Tuning a nanobody against ApaG

The target is the protein ApaG: MYRAVTRQIEVTVEPNFVPEQSSADRSRYFWSYTIVITNSGEETVQLKTRHWIITDATGRQQEVKGEGVVGEQPTLAPGERFEYTSGVPLSTASGFMTGRYQMVSESGERFEIDVPTFSLDSPDNKRVLN

The starting nanobody, numbered sequentially along its chain: EVQLVESGGGVVQPGRSLRLSCAASGFTPEWYYSSWVRQAPGKGLEWIGDIDFLGTTNYNPSLKSLVTISRDDSTNTLYLQMNSLRAEDTAIYYCAKVVFVGGKFKYLWGKGTLVTVSS

In silico complex, binder last:
């Protein structure tokens, strides 16, 4: 579980490797990631855009900007949370992602919140502890 | 929903080159792989290769010297370049896109385009 807090808005990320759909023979590795955004602040905010930077194990990097998340621009009143799951394929057995969300408050102020940097790990790179 | 339409198939002479296209329309998730797969008459499906959103390609080793996969993000189009075509390359060619929907990765398939390599 990865966590960041910006202006009383918490973002958590739980990445999971998807072995049943991955193929080392074809260099195709899949992860899901579940993000929870919790507004512990005093103002209603709305998520407007996302900004991702993803890096694979060879150092190849992609930057993606877009509106919303999973087709939505959630509005979060104080105490509310939004949860979504998405998935990412890589050609390497590991990588990492980092990002930010642009938010708008009730007053119309735009500001960014951090998505925690999180690792995409697989059995090829990860010691099995359980 | 994403829809995939292949084009560019037809009859071509041995030794020639051909470029197939796969146009995607509809709502496309940001993270995906794209693939080309073919099926010769009376045979099973044969994987040709993939390209991910980072532009990294992987190819079936038996076809690696004969094919190139590329994409044009501005037109949401996937390409398969085939060179030095042989009679055994006669097949229906399919594009696919692997996307995350409903909690898992799913293959979305086009309808295919027929390539016939014949004198």
């Amino acid at each position: 579980m990865y966590r960041a807090v910006t202006r009383q808005i918490e973002v958590t990320v739980e990445p999971n490797f998807v072995p049943e759909q991955s193929s080392a023979d074809r260099s195709r590795y899949f992860w899901s990631y579940t993000i929870v955004i919790t507004n512990s602040g005093e103002e209603t905010v709305q998520l407007k855009t996302r900004h991702w930077i993803i890096t694979d194990a060879t150092g190849r990097q992609q930057e993606v900007k877009g509106e919303g998340v999973v087709g939505e621009q959630p509005t979060l009143a104080p105490g509310e949370r939004f949860e979504y799951t998405s998935g990412v394929p890589l050609s390497t057995a590991s990588g990492f992602m980092t990002g930010r969300y642009q938010m708008v408050s009730e007053s119309g102020e735009r500001f960014e919140i951090d998505v925690p940097t999180f690792s995409l790990d697989s059995p090829d790179n990860k010691r099995v502890l359980n | 929903e994403v829809q995939l339409v292949e084009s560019g198939g037809g009859v071509v002479q041995p030794g020639r080159s051909l470029r197939l296209s796969c146009a995607a329309s509809g709502f496309t998730p940001e993270w995906y792989y794209s693939s080309w797969v073919r099926q010769a008459p009376g045979k099973g499906l044969e994987w040709i290769g993939d390209i991910d959103f980072l532009g990294t390609t992987n190819y079936n080793p038996s076809l690696k010297s004969l094919v190139t996969i590329s994409r044009d993000d501005s037109t949401n189009t996937l390409y398969l370049q085939m060179n030095s075509l042989r009679a055994e390359d006669t097949a229906i060619y399919y594009c696919a896109k692997v996307v995350f929907v409903g909690g898992k990765f799913k293959y979305l398939w086009g309808k295919g385009t027929l390539v016939t390599v014949s004198s």

All structures and binding outcomes here are computed predictions, not measurements.

1. Problem: What does Asp50→Trp + Leu54→Asn do in the binder's CDR2? Solution: Predicted binding is greatly reduced, and the starting design remains the running best. Asp50 originally forms salt bridges with target Arg26 and Arg28, while Leu54 rests against target Asp56 and Gln62. The mutant cannot be placed reliably. Losing the charge that pairs with those arginines is a plausible cause, though either substitution could contribute.

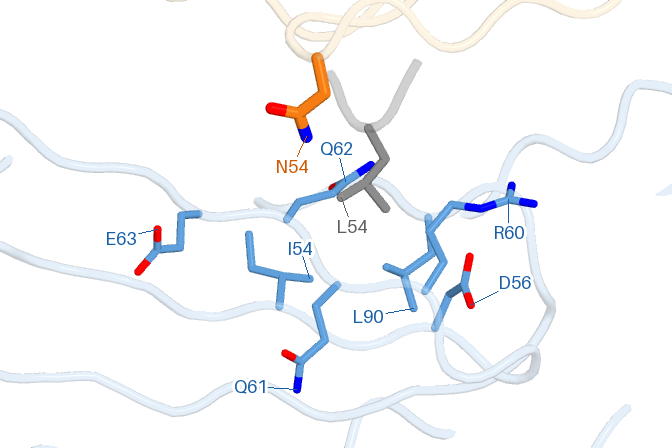
Leu54→Asn near target Asp56, Arg60 and Gln62, with the old side chain gray, the new one orange and target residues blue. Here and below, any dashes link polar atoms that lie close in one sampled model; the discussion ignores those that don't recur across predictions.

2. Problem: How does the binder fare with Tyr33→Phe + Lys106→Leu? Solution: Predicted binding is improved, and this mutant becomes the running best. Phe33 keeps the tyrosine's contacts with target Arg28, Phe30 and Pro89, so the hydroxyl seems dispensable. Lys106 in CDR3 only grazes target Gln21, and Leu106 has no lasting contact. Elsewhere, binder Thr56 gains a hydrogen bond to target Asp56. Neither substitution can be credited alone.

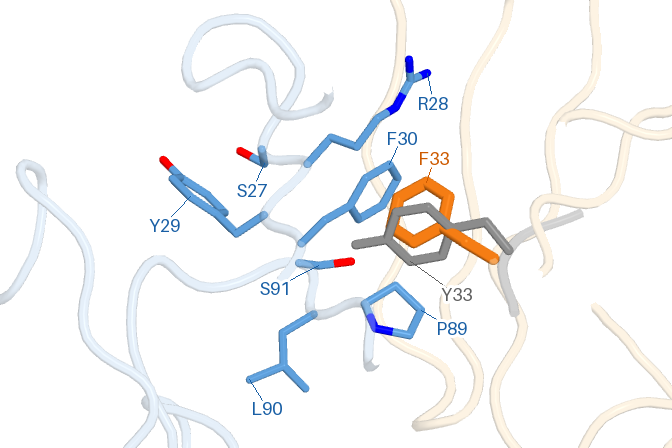
Tyr33→Phe beside target Arg28, Phe30 and Pro89.

3. Problem: What follows from Phe53→Tyr + Tyr107→Asp? Solution: The pair is expected to hurt and is dropped. Binder Tyr53 adds hydrogen bonds with target Gln62 and Pro89 but gives up the phenylalanine's packing against target Val88 and Leu90. Binder Asp107 loses the tyrosine's hydrogen bond to target Arg28, and binder Asp50 switches its salt bridge from that arginine to target Arg26. The new polar contacts apparently fail to repay these losses.

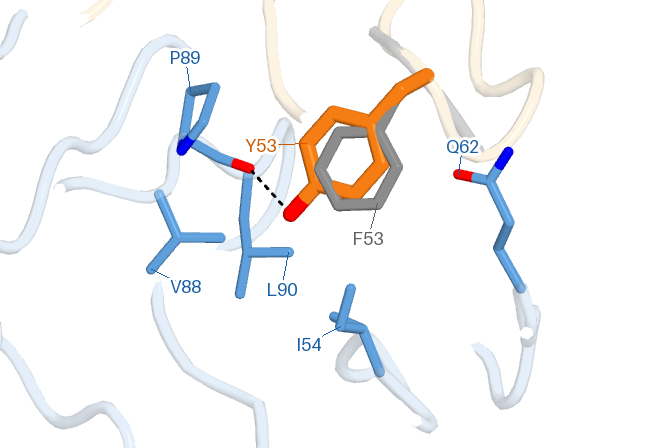
Phe53→Tyr among target Ile54, Gln62, Val88, Pro89 and Leu90.

4. Problem: Does Thr56→Ser + Phe105→Arg help or hurt? Solution: This mutant is expected to be a much weaker binder, so the running best stands. Binder Thr56 hydrogen-bonds to target Asp56 and Arg60, and binder Phe105 lies against a largely nonpolar patch including target Phe30, Gly87 and Val88. No dependable complex emerges for the mutant, but a charged arginine would plausibly suit that patch poorly.

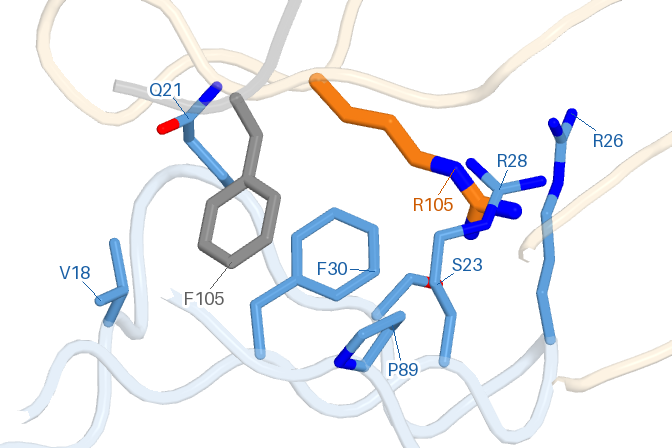
Phe105→Arg, overlaid on the earlier pose, near target Gln21, Arg28 and Phe30.

5. Problem: What happens with Trp31→Tyr + Phe33→Leu in CDR1? Solution: Predicted binding is reduced, and neither substitution is kept. Binder Trp31 covers a hydrophobic surface including target Trp52, Ile54, Val64 and Met97, whereas Tyr31 finds no stable partner. Binder Leu33 holds on to target Arg28 and Phe30 but loses Pro89, and the nanobody shifts. The smaller side chains may simply bury less nonpolar surface.

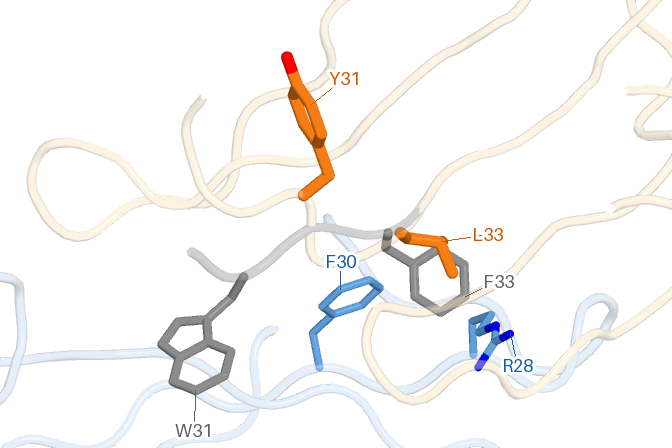
Trp31→Tyr + Phe33→Leu with target Arg28 and Phe30, the old binder overlaid on the new pose.

6. Problem: Where does Tyr32→Phe + Tyr107→Ile lead? Solution: It is computed to be favorable, giving a new running best. Binder Tyr32 only brushes target Pro89, while Phe32 settles against target Phe30 and Gly87. Binder Ile107 trades a hydrogen bond with target Arg28 for a light touch on target Gln21. The nanobody repositions, bringing its Asp52 against target Pro89 and its Leu54 against target Ile54. This packing may outweigh the losses, which include binder Glu30's salt bridge to target Arg50 and binder Trp31's contact with target Trp52.

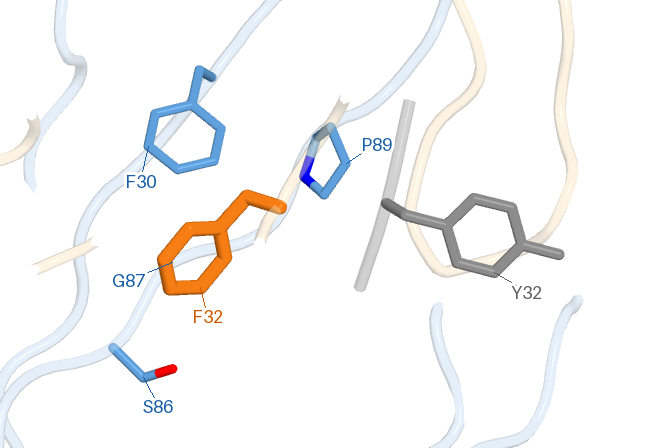
Tyr32→Phe beside target Phe30, Ser86, Gly87 and Pro89.

7. Problem: What is the effect of Asp50→Ser + Leu54→Phe? Solution: Predicted binding falls sharply, and the pair is discarded. Serine cannot reproduce binder Asp50's salt bridge to target Arg28, and phenylalanine may be too bulky where binder Leu54 meets target Ile54 and Gln62. With no trustworthy placement for the mutant, both explanations remain inferences.

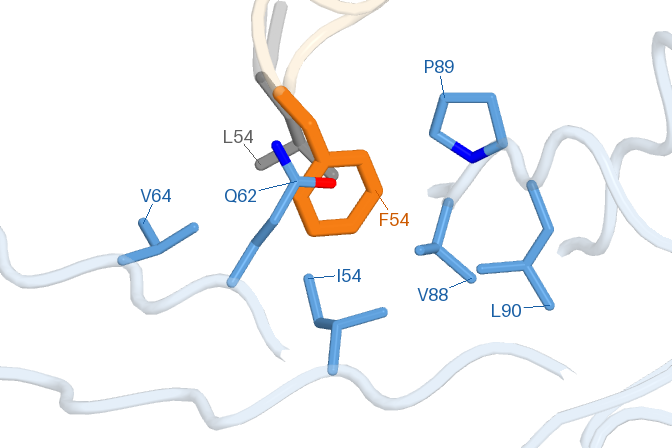
Leu54→Phe, superimposed on the earlier pose, near target Ile54, Gln62 and Val64.

8. Problem: How does CDR2 respond to Phe53→Trp + Thr56→Asn? Solution: The combination is computed to be strongly unfavorable and is set aside. Binder Trp53 keeps target Pro89 and reaches Val64, while binder Asn56 hydrogen-bonds to target Arg60 and Gln62, which the threonine only skims. Elsewhere, binder Phe33 loses target Gln21, and binder Asn58 loses its hydrogen bond to target Ser91. These mixed changes do not readily explain so large a drop.

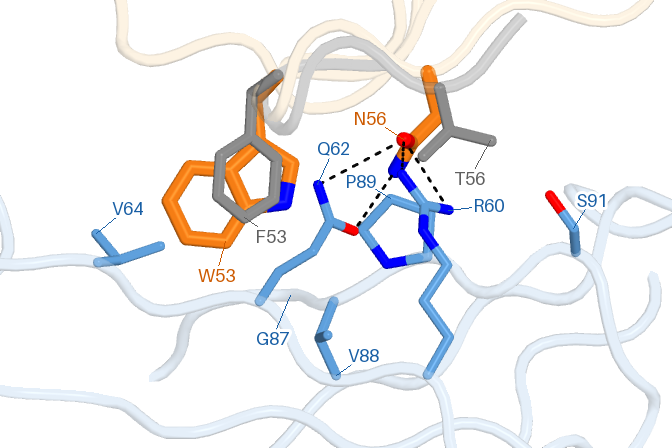
Phe53→Trp + Thr56→Asn with target Arg60, Gln62, Val64 and Pro89.

9. Problem: What comes of Phe32→Tyr + Val98→Leu? Solution: The mutant is expected to be a stronger binder and takes over as the running best. Binder Tyr32 retains the ring's packing against target Phe30 and Gly87, and adds a hydrogen bond to target Ser86. In CDR3, Val98 contacts only target Gln21, whereas the longer Leu98 also reaches target Phe30. Both gains look useful, although their shares cannot be separated.

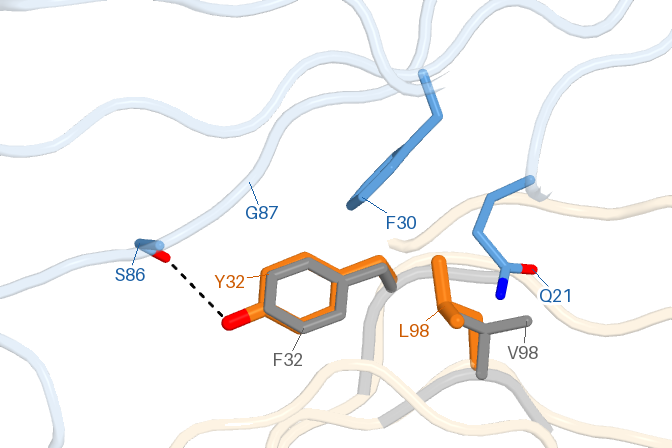
Phe32→Tyr + Val98→Leu with target Gln21, Phe30, Ser86 and Gly87.

10. Problem: What does the binder make of Asp50→Ser + Asp52→Gly? Solution: Predicted binding is much reduced, leaving the running best in place. Binder Asp50 pairs with target Arg28, and binder Asp52 sits against target Pro89. The mutant has no convincing bound arrangement. Removing both acids probably costs charge pairing and packing, and glycine may also loosen the loop.

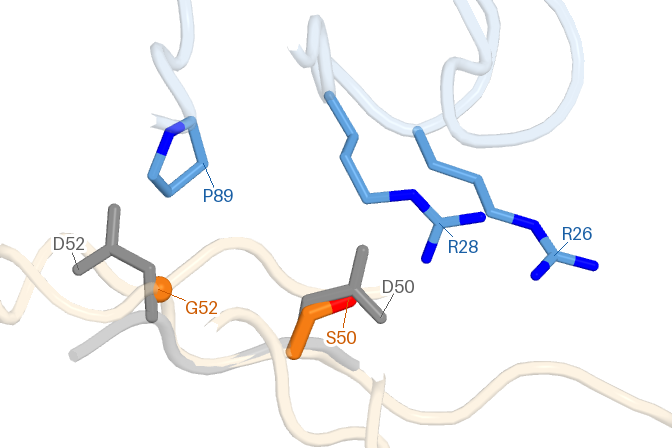
Asp50→Ser + Asp52→Gly, overlaid on the earlier pose, near target Arg26, Arg28 and Pro89.

11. Problem: How does Thr56→His + Leu98→Thr compare? Solution: It is expected to hurt considerably and is not kept. Binder His56 preserves the hydrogen bond to target Gln62 and adds packing there. Binder Thr98 gains a hydrogen bond to target Gln21 but loses the leucine's contact with target Phe30. That loss may matter, as may the broken hydrogen bond between binder Asn58 and target Ser91.

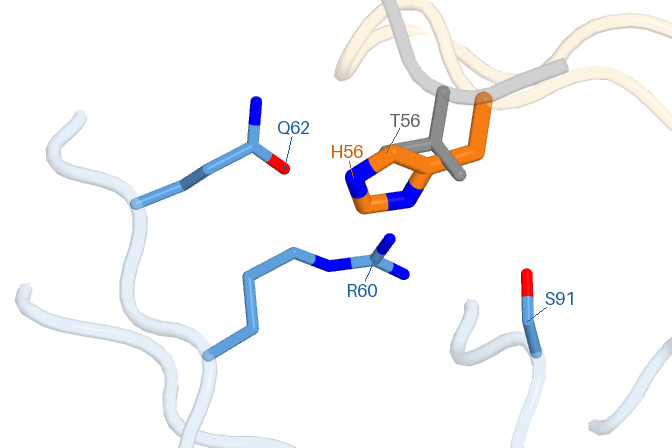
Thr56→His near target Arg60, Gln62 and Ser91.

12. Problem: What changes with Asp52→Pro + Thr56→Asp? Solution: Modelled binding is far weaker, so neither is carried forward. Binder Asp56 exchanges the threonine's hydrogen bond to target Gln62 for a salt bridge with target Arg60. Binder Pro52 leaves target Pro89 and scarcely meets Ser91. As the nanobody shifts, its Tyr32 loses target Phe30 and Ser86, and its Phe53 loses target Pro89. New charge pairing seems a poor trade for these aromatic contacts.

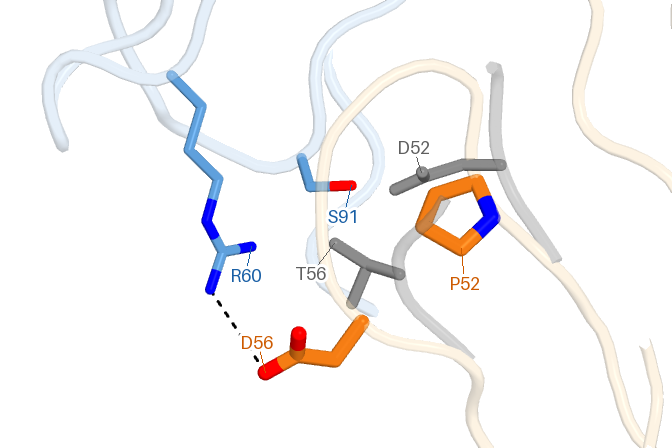
Asp52→Pro + Thr56→Asp with target Arg60 and Ser91, the old binder overlaid on the new pose.

13. Problem: What does Leu98→Ile + Phe100→Ser do in CDR3? Solution: Predicted binding drops steeply, and the running best stays. Binder Ile98 keeps target Gln21 but misses Phe30, suggesting that shape matters here as well as hydrophobicity. Binder Phe100 leans on target Thr85, which the small Ser100 hardly reaches. Either loss of packing could be responsible.

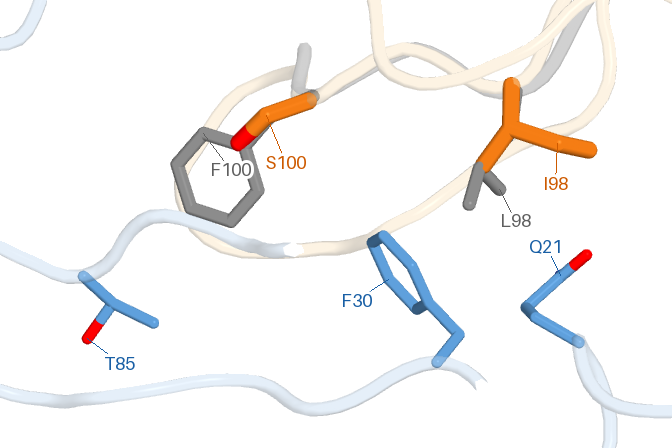
Leu98→Ile + Phe100→Ser with target Gln21, Phe30 and Thr85.

14. Problem: How does Asp50→Ile + Phe53→Gly turn out? Solution: This pair is computed to be highly unfavorable and is dropped. Isoleucine at binder position 50 offers no charge to target Arg28, and glycine removes the ring that binder Phe53 lays against target Val64 and Pro89. Both losses are plausible causes, though the mutant's position on the target is uncertain.

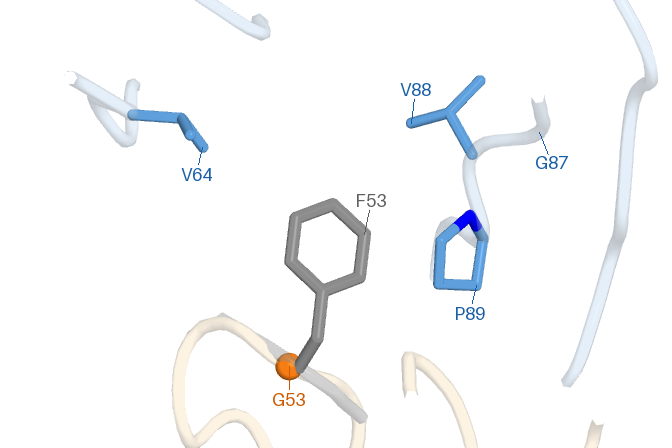
Phe53→Gly, superimposed on the earlier pose, near target Val64 and Pro89.

15. Problem: What results from Tyr32→Leu + Asp52→Tyr? Solution: A much weaker binder is expected, and the running best holds. Leucine lacks the ring and hydroxyl with which binder Tyr32 engages target Phe30, Gly87 and Ser86. Tyrosine might also crowd the spot where binder Asp52 meets target Pro89. There is no reliable model of the complex to distinguish these possibilities.

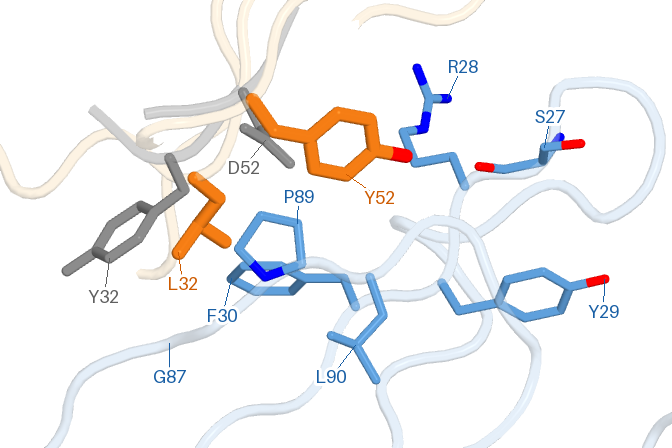
Tyr32→Leu + Asp52→Tyr, overlaid on the earlier pose, near target Phe30, Gly87 and Pro89.

16. Problem: What about Tyr32→Arg + Asp52→Leu at the same positions? Solution: Predicted binding is greatly reduced, and both are discarded. The mutant finds no well-defined fit. A flexible, charged arginine probably replaces the binder's flat ring poorly against target Phe30 and Gly87, while leucine changes both shape and polarity beside target Pro89.

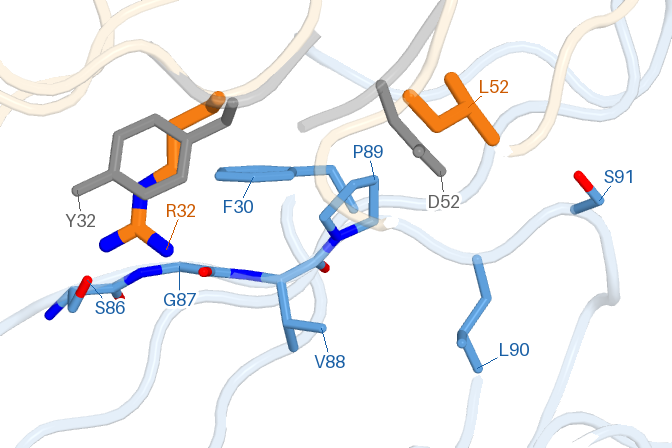
Tyr32→Arg + Asp52→Leu, placed on the earlier pose, near target Phe30, Ser86 and Pro89.

17. Problem: Which way does Glu30→Lys + Leu98→Ile move the design? Solution: It is expected to hurt badly and is not adopted. Binder Glu30 only brushes target Val70 and Ser86, so its contacts say little about the charge reversal. Binder Ile98 may miss target Phe30, as in mutant 13, but this complex is too uncertain to tell.

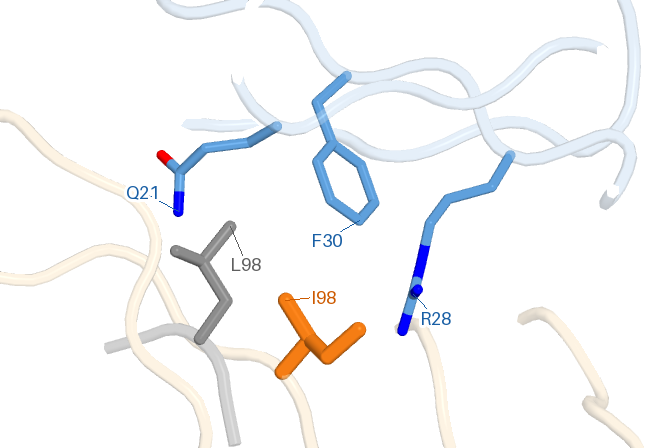
Leu98→Ile near target Gln21, Arg28 and Phe30.

18. Problem: How does CDR3 take Leu98→Val + Phe105→Leu? Solution: Computed binding is far weaker, and the running best is retained. Binder Val98 keeps target Gln21 but loses Phe30. Binder Leu105 touches both, yet gives up the phenylalanine's contacts with target Ser32, Thr85, Ser86 and Gly87. Thinner coverage of these strands is a likely cause, and binder Asn58 also loses its hydrogen bond to target Ser91.

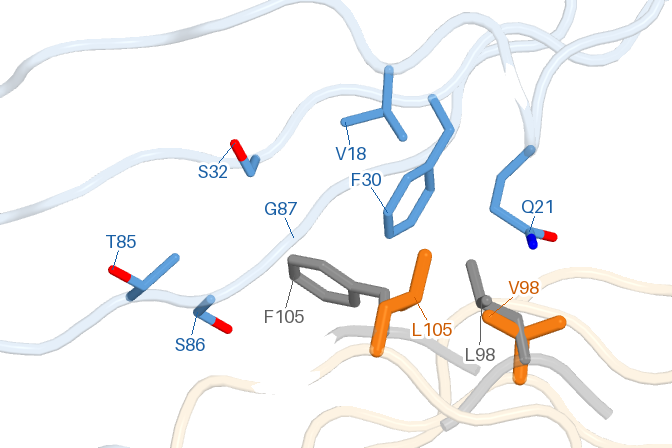
Leu98→Val + Phe105→Leu with target Gln21, Phe30, Ser32, Thr85, Ser86 and Gly87.

The overall best is mutant 9, predicted to bind far better than the starting design, with a confidently modelled interface. It carries Tyr33→Phe + Val98→Leu + Lys106→Leu + Tyr107→Ile, while binder position 32 is back to its original tyrosine.

Its sequence: EVQLVESGGGVVQPGRSLRLSCAASGFTPEWYFSSWVRQAPGKGLEWIGDIDFLGTTNYNPSLKSLVTISRDDSTNTLYLQMNSLRAEDTAIYYCAKLVFVGGKFLILWGKGTLVTVSS

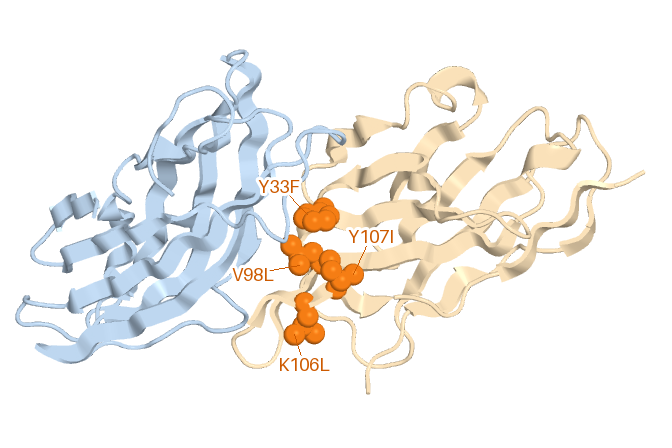
The whole final complex, with the target pale blue, the binder pale orange and side chains that differ from the start as orange spheres.

What does ApaG want from a binder? Because the substitutions come in pairs, preferences at single positions are inferences. The predictions favor aromatic and hydrophobic cover over target Phe30 and the strand from Thr85 to Pro89. Binder Tyr32, Phe33, Leu98 and Phe105 all meet that phenylalanine, with Tyr32 also hydrogen-bonding to target Ser86. Binder Phe100 extends the packing to target Thr85, and binder Ile107 to target Gln21.

In CDR2, the predictions favor an acid at position 50 facing target Arg28, the compact Asp52 beside target Pro89, Phe53 against target Val64 and Pro89, and Leu54 against target Ile54 and Gln62. The binder's small polar Thr56 and Asn58 supply hydrogen bonds to target Gln62 and Ser91, respectively.

The predictions disfavor replacing either of those aspartates, shrinking the interface's aromatic rings or swapping them for arginine, and putting a beta-branched residue at binder position 98. They also argue against giving up established packing for an extra hydrogen bond or salt bridge: new polar contacts fare best here when the packing around them survives.